# Mutations in a helical minibinder against ferredoxin

The target was a ferredoxin from Paraburkholderia: MNDIAITPVSYVILTSKPGQYRTEAAGKLTPAEAWDYVYCGRHLATFVIATLYGEARIRVVDESGDAAVNDMPVRFLEKFPDRDAAFKALQILVGTRNSDAQLLQRVGARAA

The starting binder had 76 residues: SLRKKFIKNAKIRIKAIKNFFAERIDIAEETVKDDGELAKLAKKIVKRLKKAERDYLKELKEELKEELKEVEKLEN

Predicted complex (target, then binder):
Amino acid sequence: MNDIAITPVSYVILTSKPGQYRTEAAGKLTPAEAWDYVYCGRHLATFVIATLYGEARIRVVDESGDAAVNDMPVRFLEKFPDRDAAFKALQILVGTRNSDAQLLQRVGARAA
Amino acid sequence: SLRKKFIKNAKIRIKAIKNFFAERIDIAEETVKDDGELAKLAKKIVKRLKKAERDYLKELKEELKEELKEVEKLEN
Repeated sequence: MNDIAITPVSYVILTSKPGQYRTEAAGKLTPAEAWDYVYCGRHLATFVIATLYGEARIRVVDESGDAAVNDMPVRFLEKFPDRDAAFKALQILVGTRNSDAQLLQRVGARAA
Repeated sequence: SLRKKFIKNAKIRIKAIKNFFAERIDIAEETVKDDGELAKLAKKIVKRLKKAERDYLKELKEELKEELKEVEKLEN
């Protein structure tokens, strides 16, 4: 019998790029925080830290033309045991010691 | 035709996945250029992202091939 997975809480990082694609949390993913990546004054991407309850898929939506959709299994995303681990990984990814790179938290309920 | 529309949509789907991974990889590779502990950690992130991209694209392309067979049956 499997270990009980009634509340396996992991964290994942979703990415959207304005004008090219967005990722949408669906099903067992709940967005928690959204951070805009700004490099040299340009908004290049948005990162969303989301909670994950077991297996799920994320929707990667093309933002050109016909809005084609991919439902990518979360097994292809790195998972983190808590929010701080996810945020630290995001800081490593963007290299926040570089003064040209900023993470600016979005305020409000919209994430993705 | 249904076949042409499917192929056009499939190309857009593949591009969207490539863009999804490329943005993270490109950002992390700028950090790899920095010296020190962050560069070492960023290299591990890049390696994992490239593997994930390769693995998912392989799976996606196999799924698209199977879906194309069904589309071709509808155009009989």

The binder laid two helices across the target. Helix 1 crossed a largely hydrophobic surface formed by strands, including target Y21, V60 and M72, with the polar D62 and N70 toward one end. Helix 2 covered target F76 and I92 and formed salt bridges with target R75 and E78.

All structures and changes in binding described here were computed, and none was checked by experiment.

## L to K at position 41

Binder L41, in helix 2, rested against target I92. With lysine there, the mutant ranked about level with the start and was not kept. K41 still touched I92, probably because its long hydrocarbon stem can partly stand in for leucine.

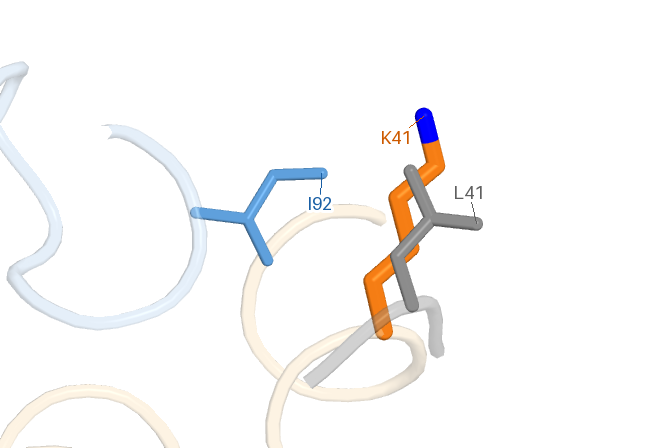
L to K at position 41 beside target I92, with the old side chain gray, the new one orange and target residues blue. Each close-up shows one of several predicted models, with close polar atoms joined by dashes; the discussion ignores those that don't recur across predictions.

## F to Y at position 20

Binder F20, in helix 1, sat among target Y21, V60, M72 and L77. Adding a hydroxyl left computed binding essentially unchanged, so phenylalanine stayed. Tyrosine traded L77 for target T15 and T23 while keeping the other contacts, suggesting that either aromatic ring suited this pocket.

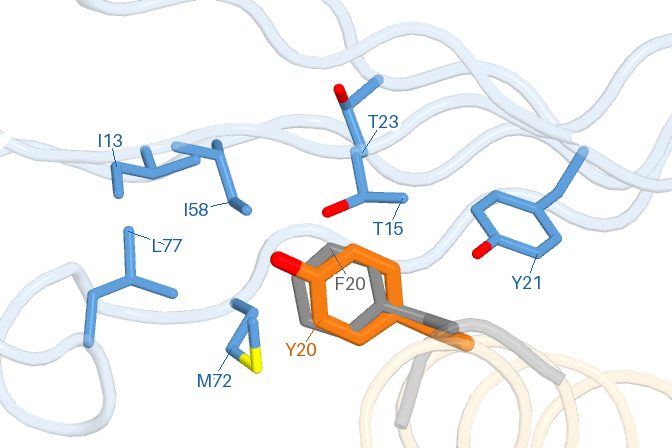
F to Y at position 20, among target T15, Y21, T23, M72 and L77.

## R to V at position 13

Binder R13 hydrogen-bonded to the backbone of target V69 and engaged target N70 through both side chain and backbone. The valine mutant ranked worse and was dropped. V13 merely touched N70, although binder Y56 gained a hydrogen bond to that residue. A short nonpolar side chain apparently could not replace arginine's bonds to this strand.

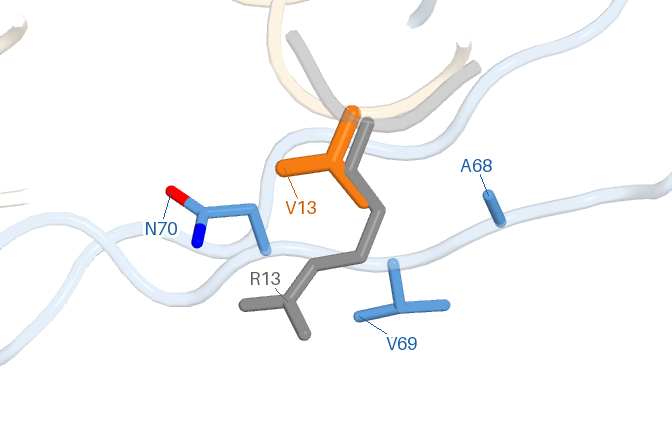
R to V at position 13, beside target A68, V69 and N70.

## I to T at position 12, F to K at 21, A to E at 42 and D to F at 55

Binder I12 lay against target D62 and A68, binder F21 against target M72, and binder D55 against target F76, while binder A42 grazed target I92. Mutating all four brought a large predicted loss, and the set was discarded. The mutant could not be placed reliably on the target, so contacts cannot explain the result. New charges near hydrophobic M72 and I92 may have contributed, but no mutation can be singled out.

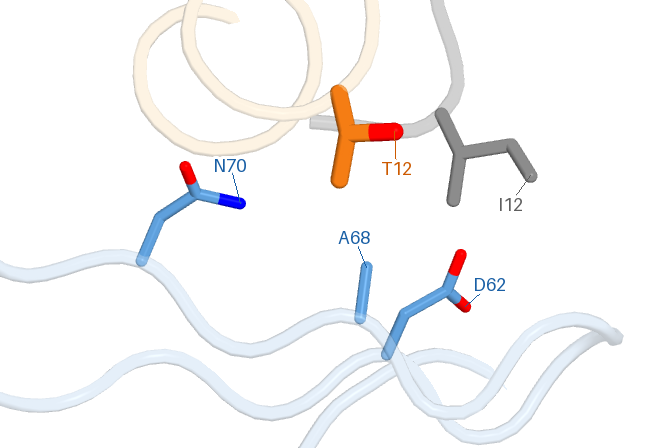
I to T at position 12, with target D62, A68 and N70.

## N to G at position 9

Binder N9, in helix 1, only brushed target A68. The calculation was indifferent to glycine, which was not adopted. G9 made no consistent target contact, suggesting that the original one had contributed little.

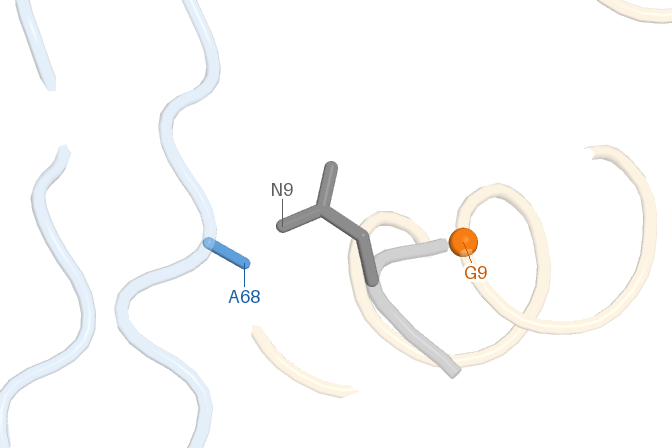
N to G at position 9, near target A68.

## I to F at position 12

Binder I12 contacted target D62 and A68. Phenylalanine ranked better, and this mutant became the best design so far. F12 kept D62 and exchanged A68 for target G65 and D66. Binder N9 also gained a hydrogen bond to D66, and binder R13 now touched A68. The larger ring may have seated this end of the helix more snugly against the target loop.

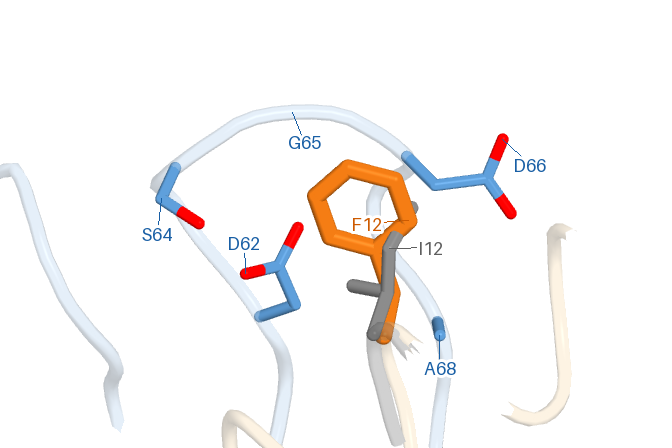
I to F at position 12, beside target D62, G65, D66 and A68.

## R to L at position 13, F to M at 20, L to V at 41 and Y to L at 56

Binder R13 bonded to target V69 and N70, and binder F20 filled the pocket around target V60. In helix 2, L41 touched target I92, and Y56 met target M72, P73 and F76. The combined mutant was strongly disfavored by the calculation and set aside. No dependable binding arrangement emerged. Losing arginine had already been costly with valine, but each mutation's share here is unknown.

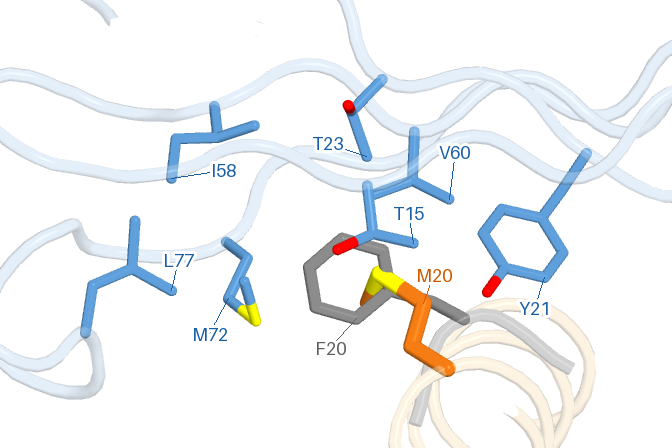
F to M at position 20, among target Y21, I58, V60, M72 and L77.

## D to Q at position 34

Binder D34, at the end of helix 1, had no regular partner on the target. Glutamine made no appreciable difference to the ranking and was not retained. It only skimmed target R97 and N98, probably too lightly to matter.

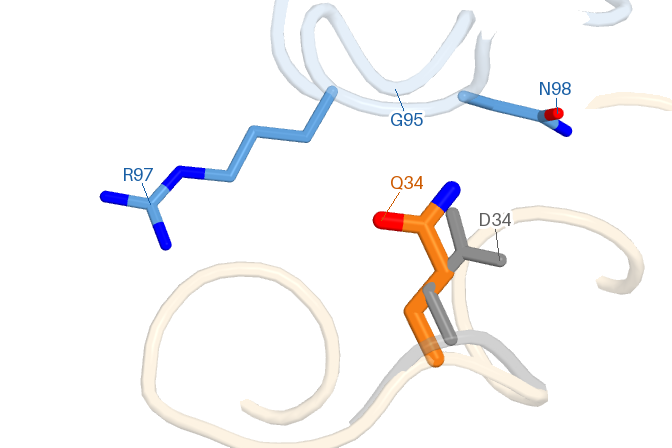
D to Q at position 34, near target G95, R97 and N98.

## R to Q at position 24

Binder R24 hydrogen-bonded to target T15 and the backbone of target I13. Computed binding went up with glutamine, and the mutation was carried forward. Q24 lay against T15 without those bonds, while binder R48 added packing against target E78. The contacts do not clearly explain the gain, though partly burying arginine's charge may have cost more than its bonds repaid.

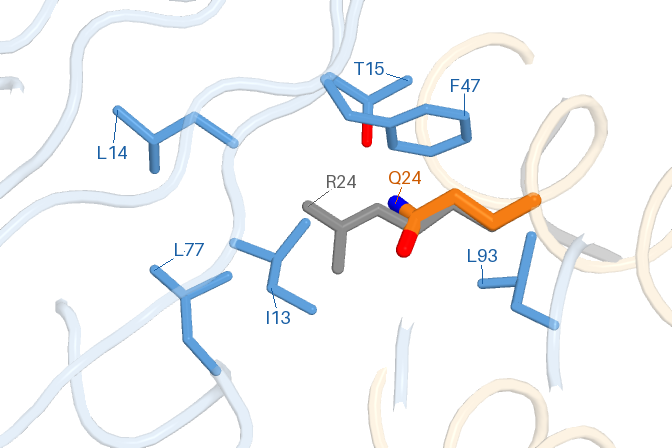
R to Q at position 24, near target I13, T15, F47 and L93.

## I to V at position 17

Binder I17 touched target V60 and N70. Valine, one carbon smaller, ranked alongside the best design so far without replacing it. V17 kept N70 but lost V60, so that contact appeared dispensable.

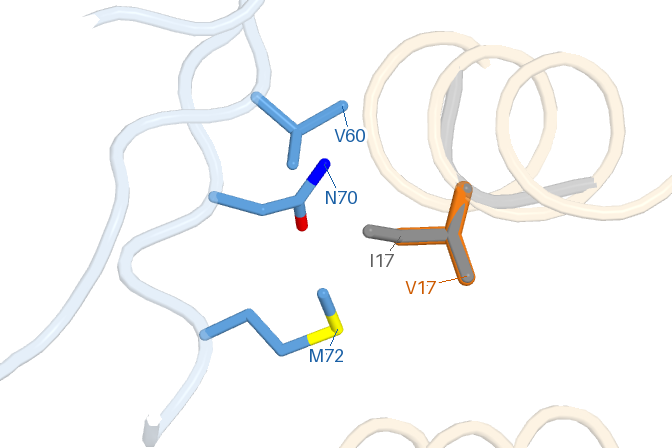
I to V at position 17, with target V60, N70 and M72.

## F to Q at position 20

Binder F20 was surrounded by target Y21, I58, V60, M72 and L77. Glutamine ranked far worse and was rejected. Q20 hydrogen-bonded to target T23 and the target T15 backbone, but retained only I58 and M72 of the old partners. Binder R13 also lost bonds to target V69 and N70. The new polar contacts seemingly could not make up for the missing ring.

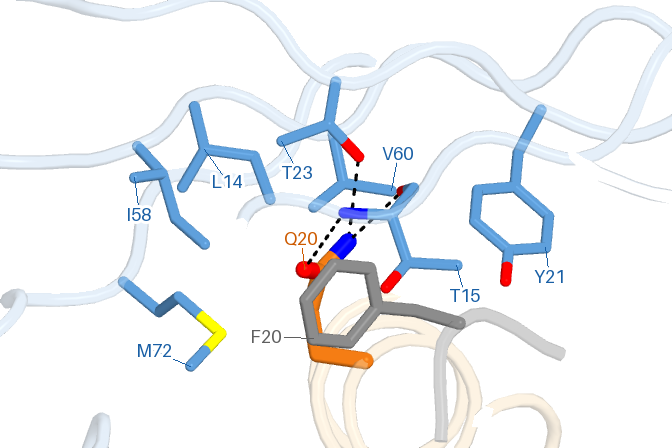
F to Q at position 20, among target T15, T23, I58 and M72.

## R to W at position 13

Binder R13 ran along target A68, V69 and N70, hydrogen-bonding to V69 and N70. Tryptophan produced a large predicted loss, so arginine stayed. W13 kept only the bond from its own backbone to N70, and binder N9 lost its bond to target D66. As with valine, the likely cause was the loss of arginine's polar contacts, perhaps compounded here by rigid bulk.

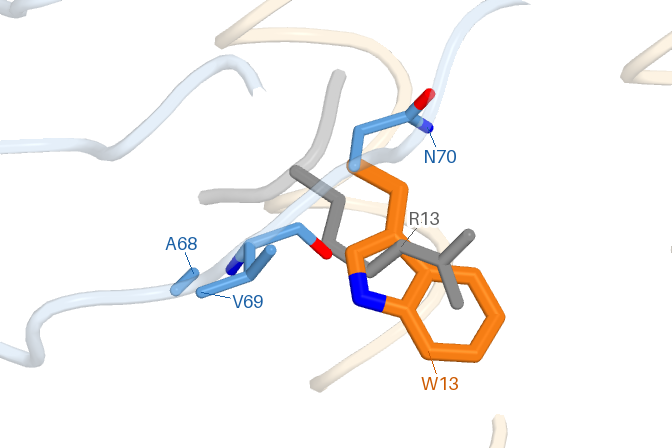
R to W at position 13, beside target A68, V69 and N70.

## E to T at position 23

Binder E23 touched target K17 and Y21 and formed a salt bridge with K17. Threonine was favored by the calculation and joined the best design so far. It gave up the bridge but kept both neighbors, hydrogen-bonded to Y21 and reached target T15. Binder A28 also met target L93. A compact side chain fitted against the strands may have been worth more than an exposed charge pair.

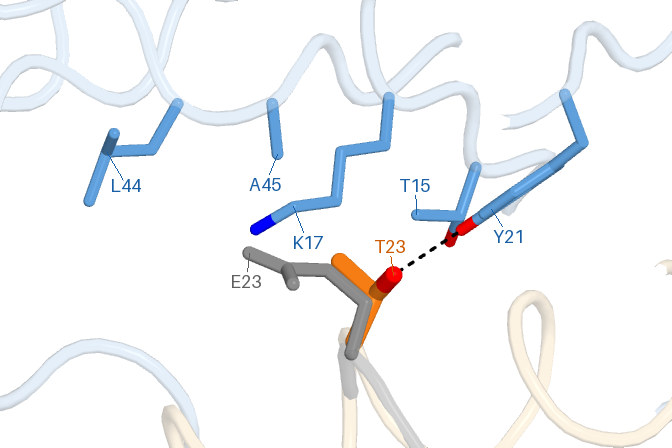
E to T at position 23, beside target T15, K17 and Y21.

## D to K at position 34

Binder D34 now formed a salt bridge with target R97. Reversing its charge left the ranking about the same, and aspartate remained. K34 instead paired with target D100 and touched target N98, while binder E30 bonded to target Y39. This target loop apparently offered a partner for either charge.

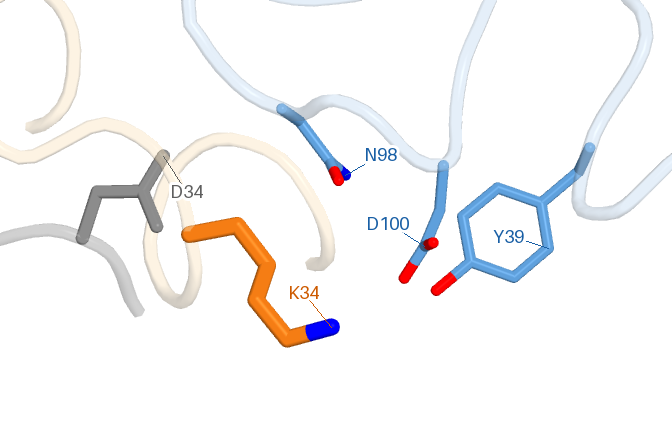
D to K at position 34, with the old binder superimposed on the new pose, near target Y39, N98 and D100.

## E to D at position 59

Binder E59, in helix 2, paired with target R75 and leaned on target F76. Aspartate gave neither a clear predicted gain nor a loss and was not kept. D59 preserved the salt bridge without touching F76, suggesting that the extra length mattered little.

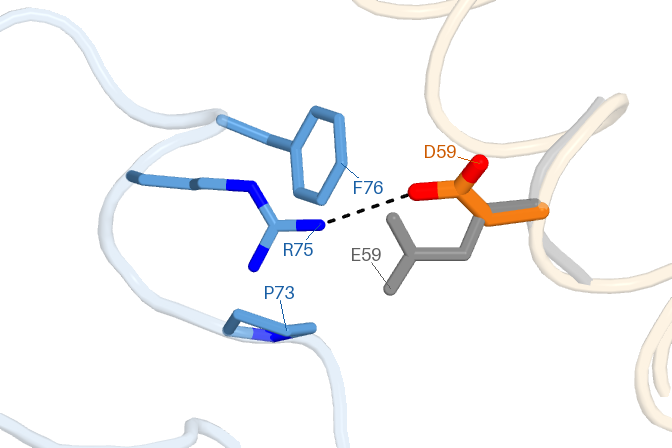
E to D at position 59, near target P73, R75 and F76.

## F to E at position 20

Binder F20 contacted target T15, Y21, I58, V60, M72 and L77. With glutamate, computed binding went down sharply, and the mutant was dropped. E20 bonded to target T23 and touched I58 and M72, while binder R13 lost its bond to target V69. As with glutamine, the pocket was probably poorly filled, now with the added cost of burying a charge.

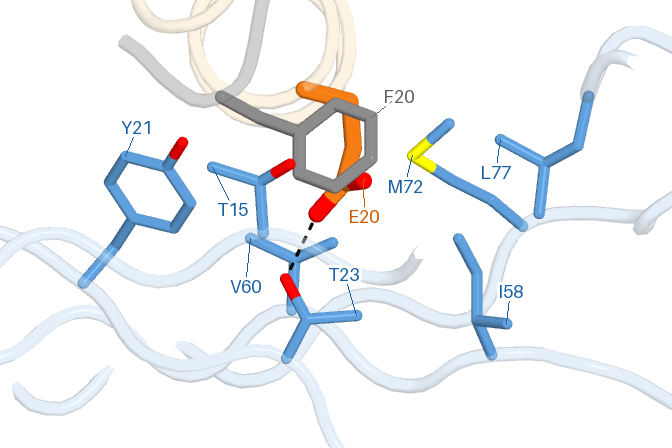
F to E at position 20, among target Y21, T23, I58, V60 and M72.

## F to K at position 12, A to L at 16, F to Y at 20 and D to K at 34

Binder F12 touched target D62, G65 and D66, and binder A16 reached only D62. Binder F20 occupied its pocket, and binder D34 paired with target R97. Together the mutations ranked better, and all four were carried forward.

L16 spread across target Y21, V60, V61, D62, A68 and V69. Y20 kept most of the ring's packing and added hydrogen bonds to the target T15 backbone and, through its own backbone, to target Y21. K12 touched target D66, which gained a salt bridge with binder K15. Binder K34 and E30 both bonded to target Y39.

The mutations at positions 20 and 34 had each been neutral alone, making leucine's broader packing a plausible contributor. However, neither L16 nor K12 was tested separately, so the predicted gain belongs to the set.

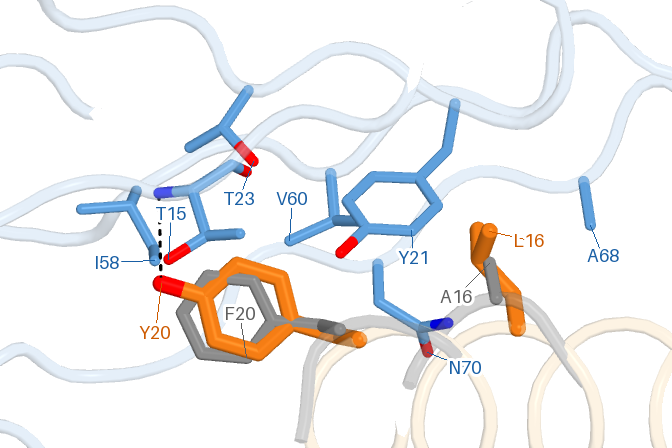
F to Y at position 20 and A to L at position 16, with target T15, Y21, I58, V60 and A68.

## Q to S at position 24

Binder Q24 rested on target T15. The serine mutant ranked about equally, so glutamine was retained. S24 hydrogen-bonded to T15 and touched target L93, but binder E30 lost its contacts with target Y39. These changes may have offset one another.

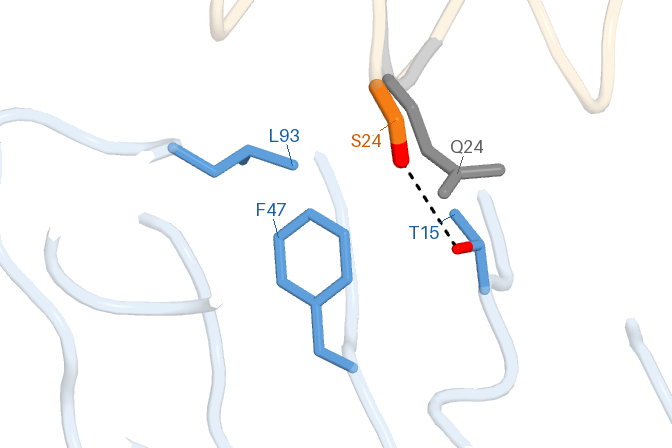
Q to S at position 24, near target T15, F47 and L93.

## The final design

The best design overall was: SLRKKFIKNAKKRIKLIKNYFATQIDIAEETVKKDGELAKLAKKIVKRLKKAERDYLKELKEELKEELKEVEKLEN

It ranked far better than the start, and its interface was predicted with confidence. It differed by I to K at position 12, A to L at 16, F to Y at 20, E to T at 23, R to Q at 24 and D to K at 34, all in helix 1.

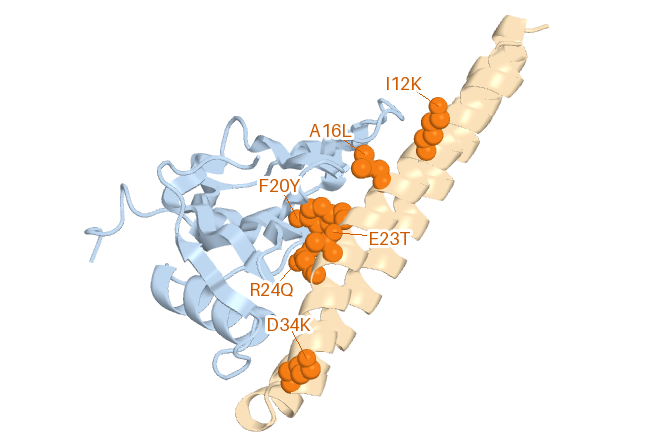
The final complex, with the target pale blue, the binder pale orange and side chains that differ from the start as orange spheres.

## What this target wants from a binder

The predictions favored an aromatic ring, F or Y, at binder position 20, in the pocket lined by target Y21, I58, V60 and M72. They also favored arginine at position 13, hydrogen-bonded to target V69 and N70. The substitutions to avoid were Q or E at position 20 and V or W at position 13.

Near target T15, smaller uncharged polar residues were preferred: threonine at position 23 and glutamine or serine at 24. Leucine at 16 and lysine at 12 were favored as part of a combination, while phenylalanine at 12 outranked isoleucine on its own. Positions 9, 17, 34, 41 and 59 tolerated the single mutations tried.

The modelled interface also rested on hydrophobic contacts from binder F21 and Y56 around target M72, and from binder I27, L38 and I45 around target I92 to V94. None of these binder residues was mutated alone, but both combinations that removed F21 or Y56 were strongly disfavored, so preserving this packing is the cautious reading of the predictions.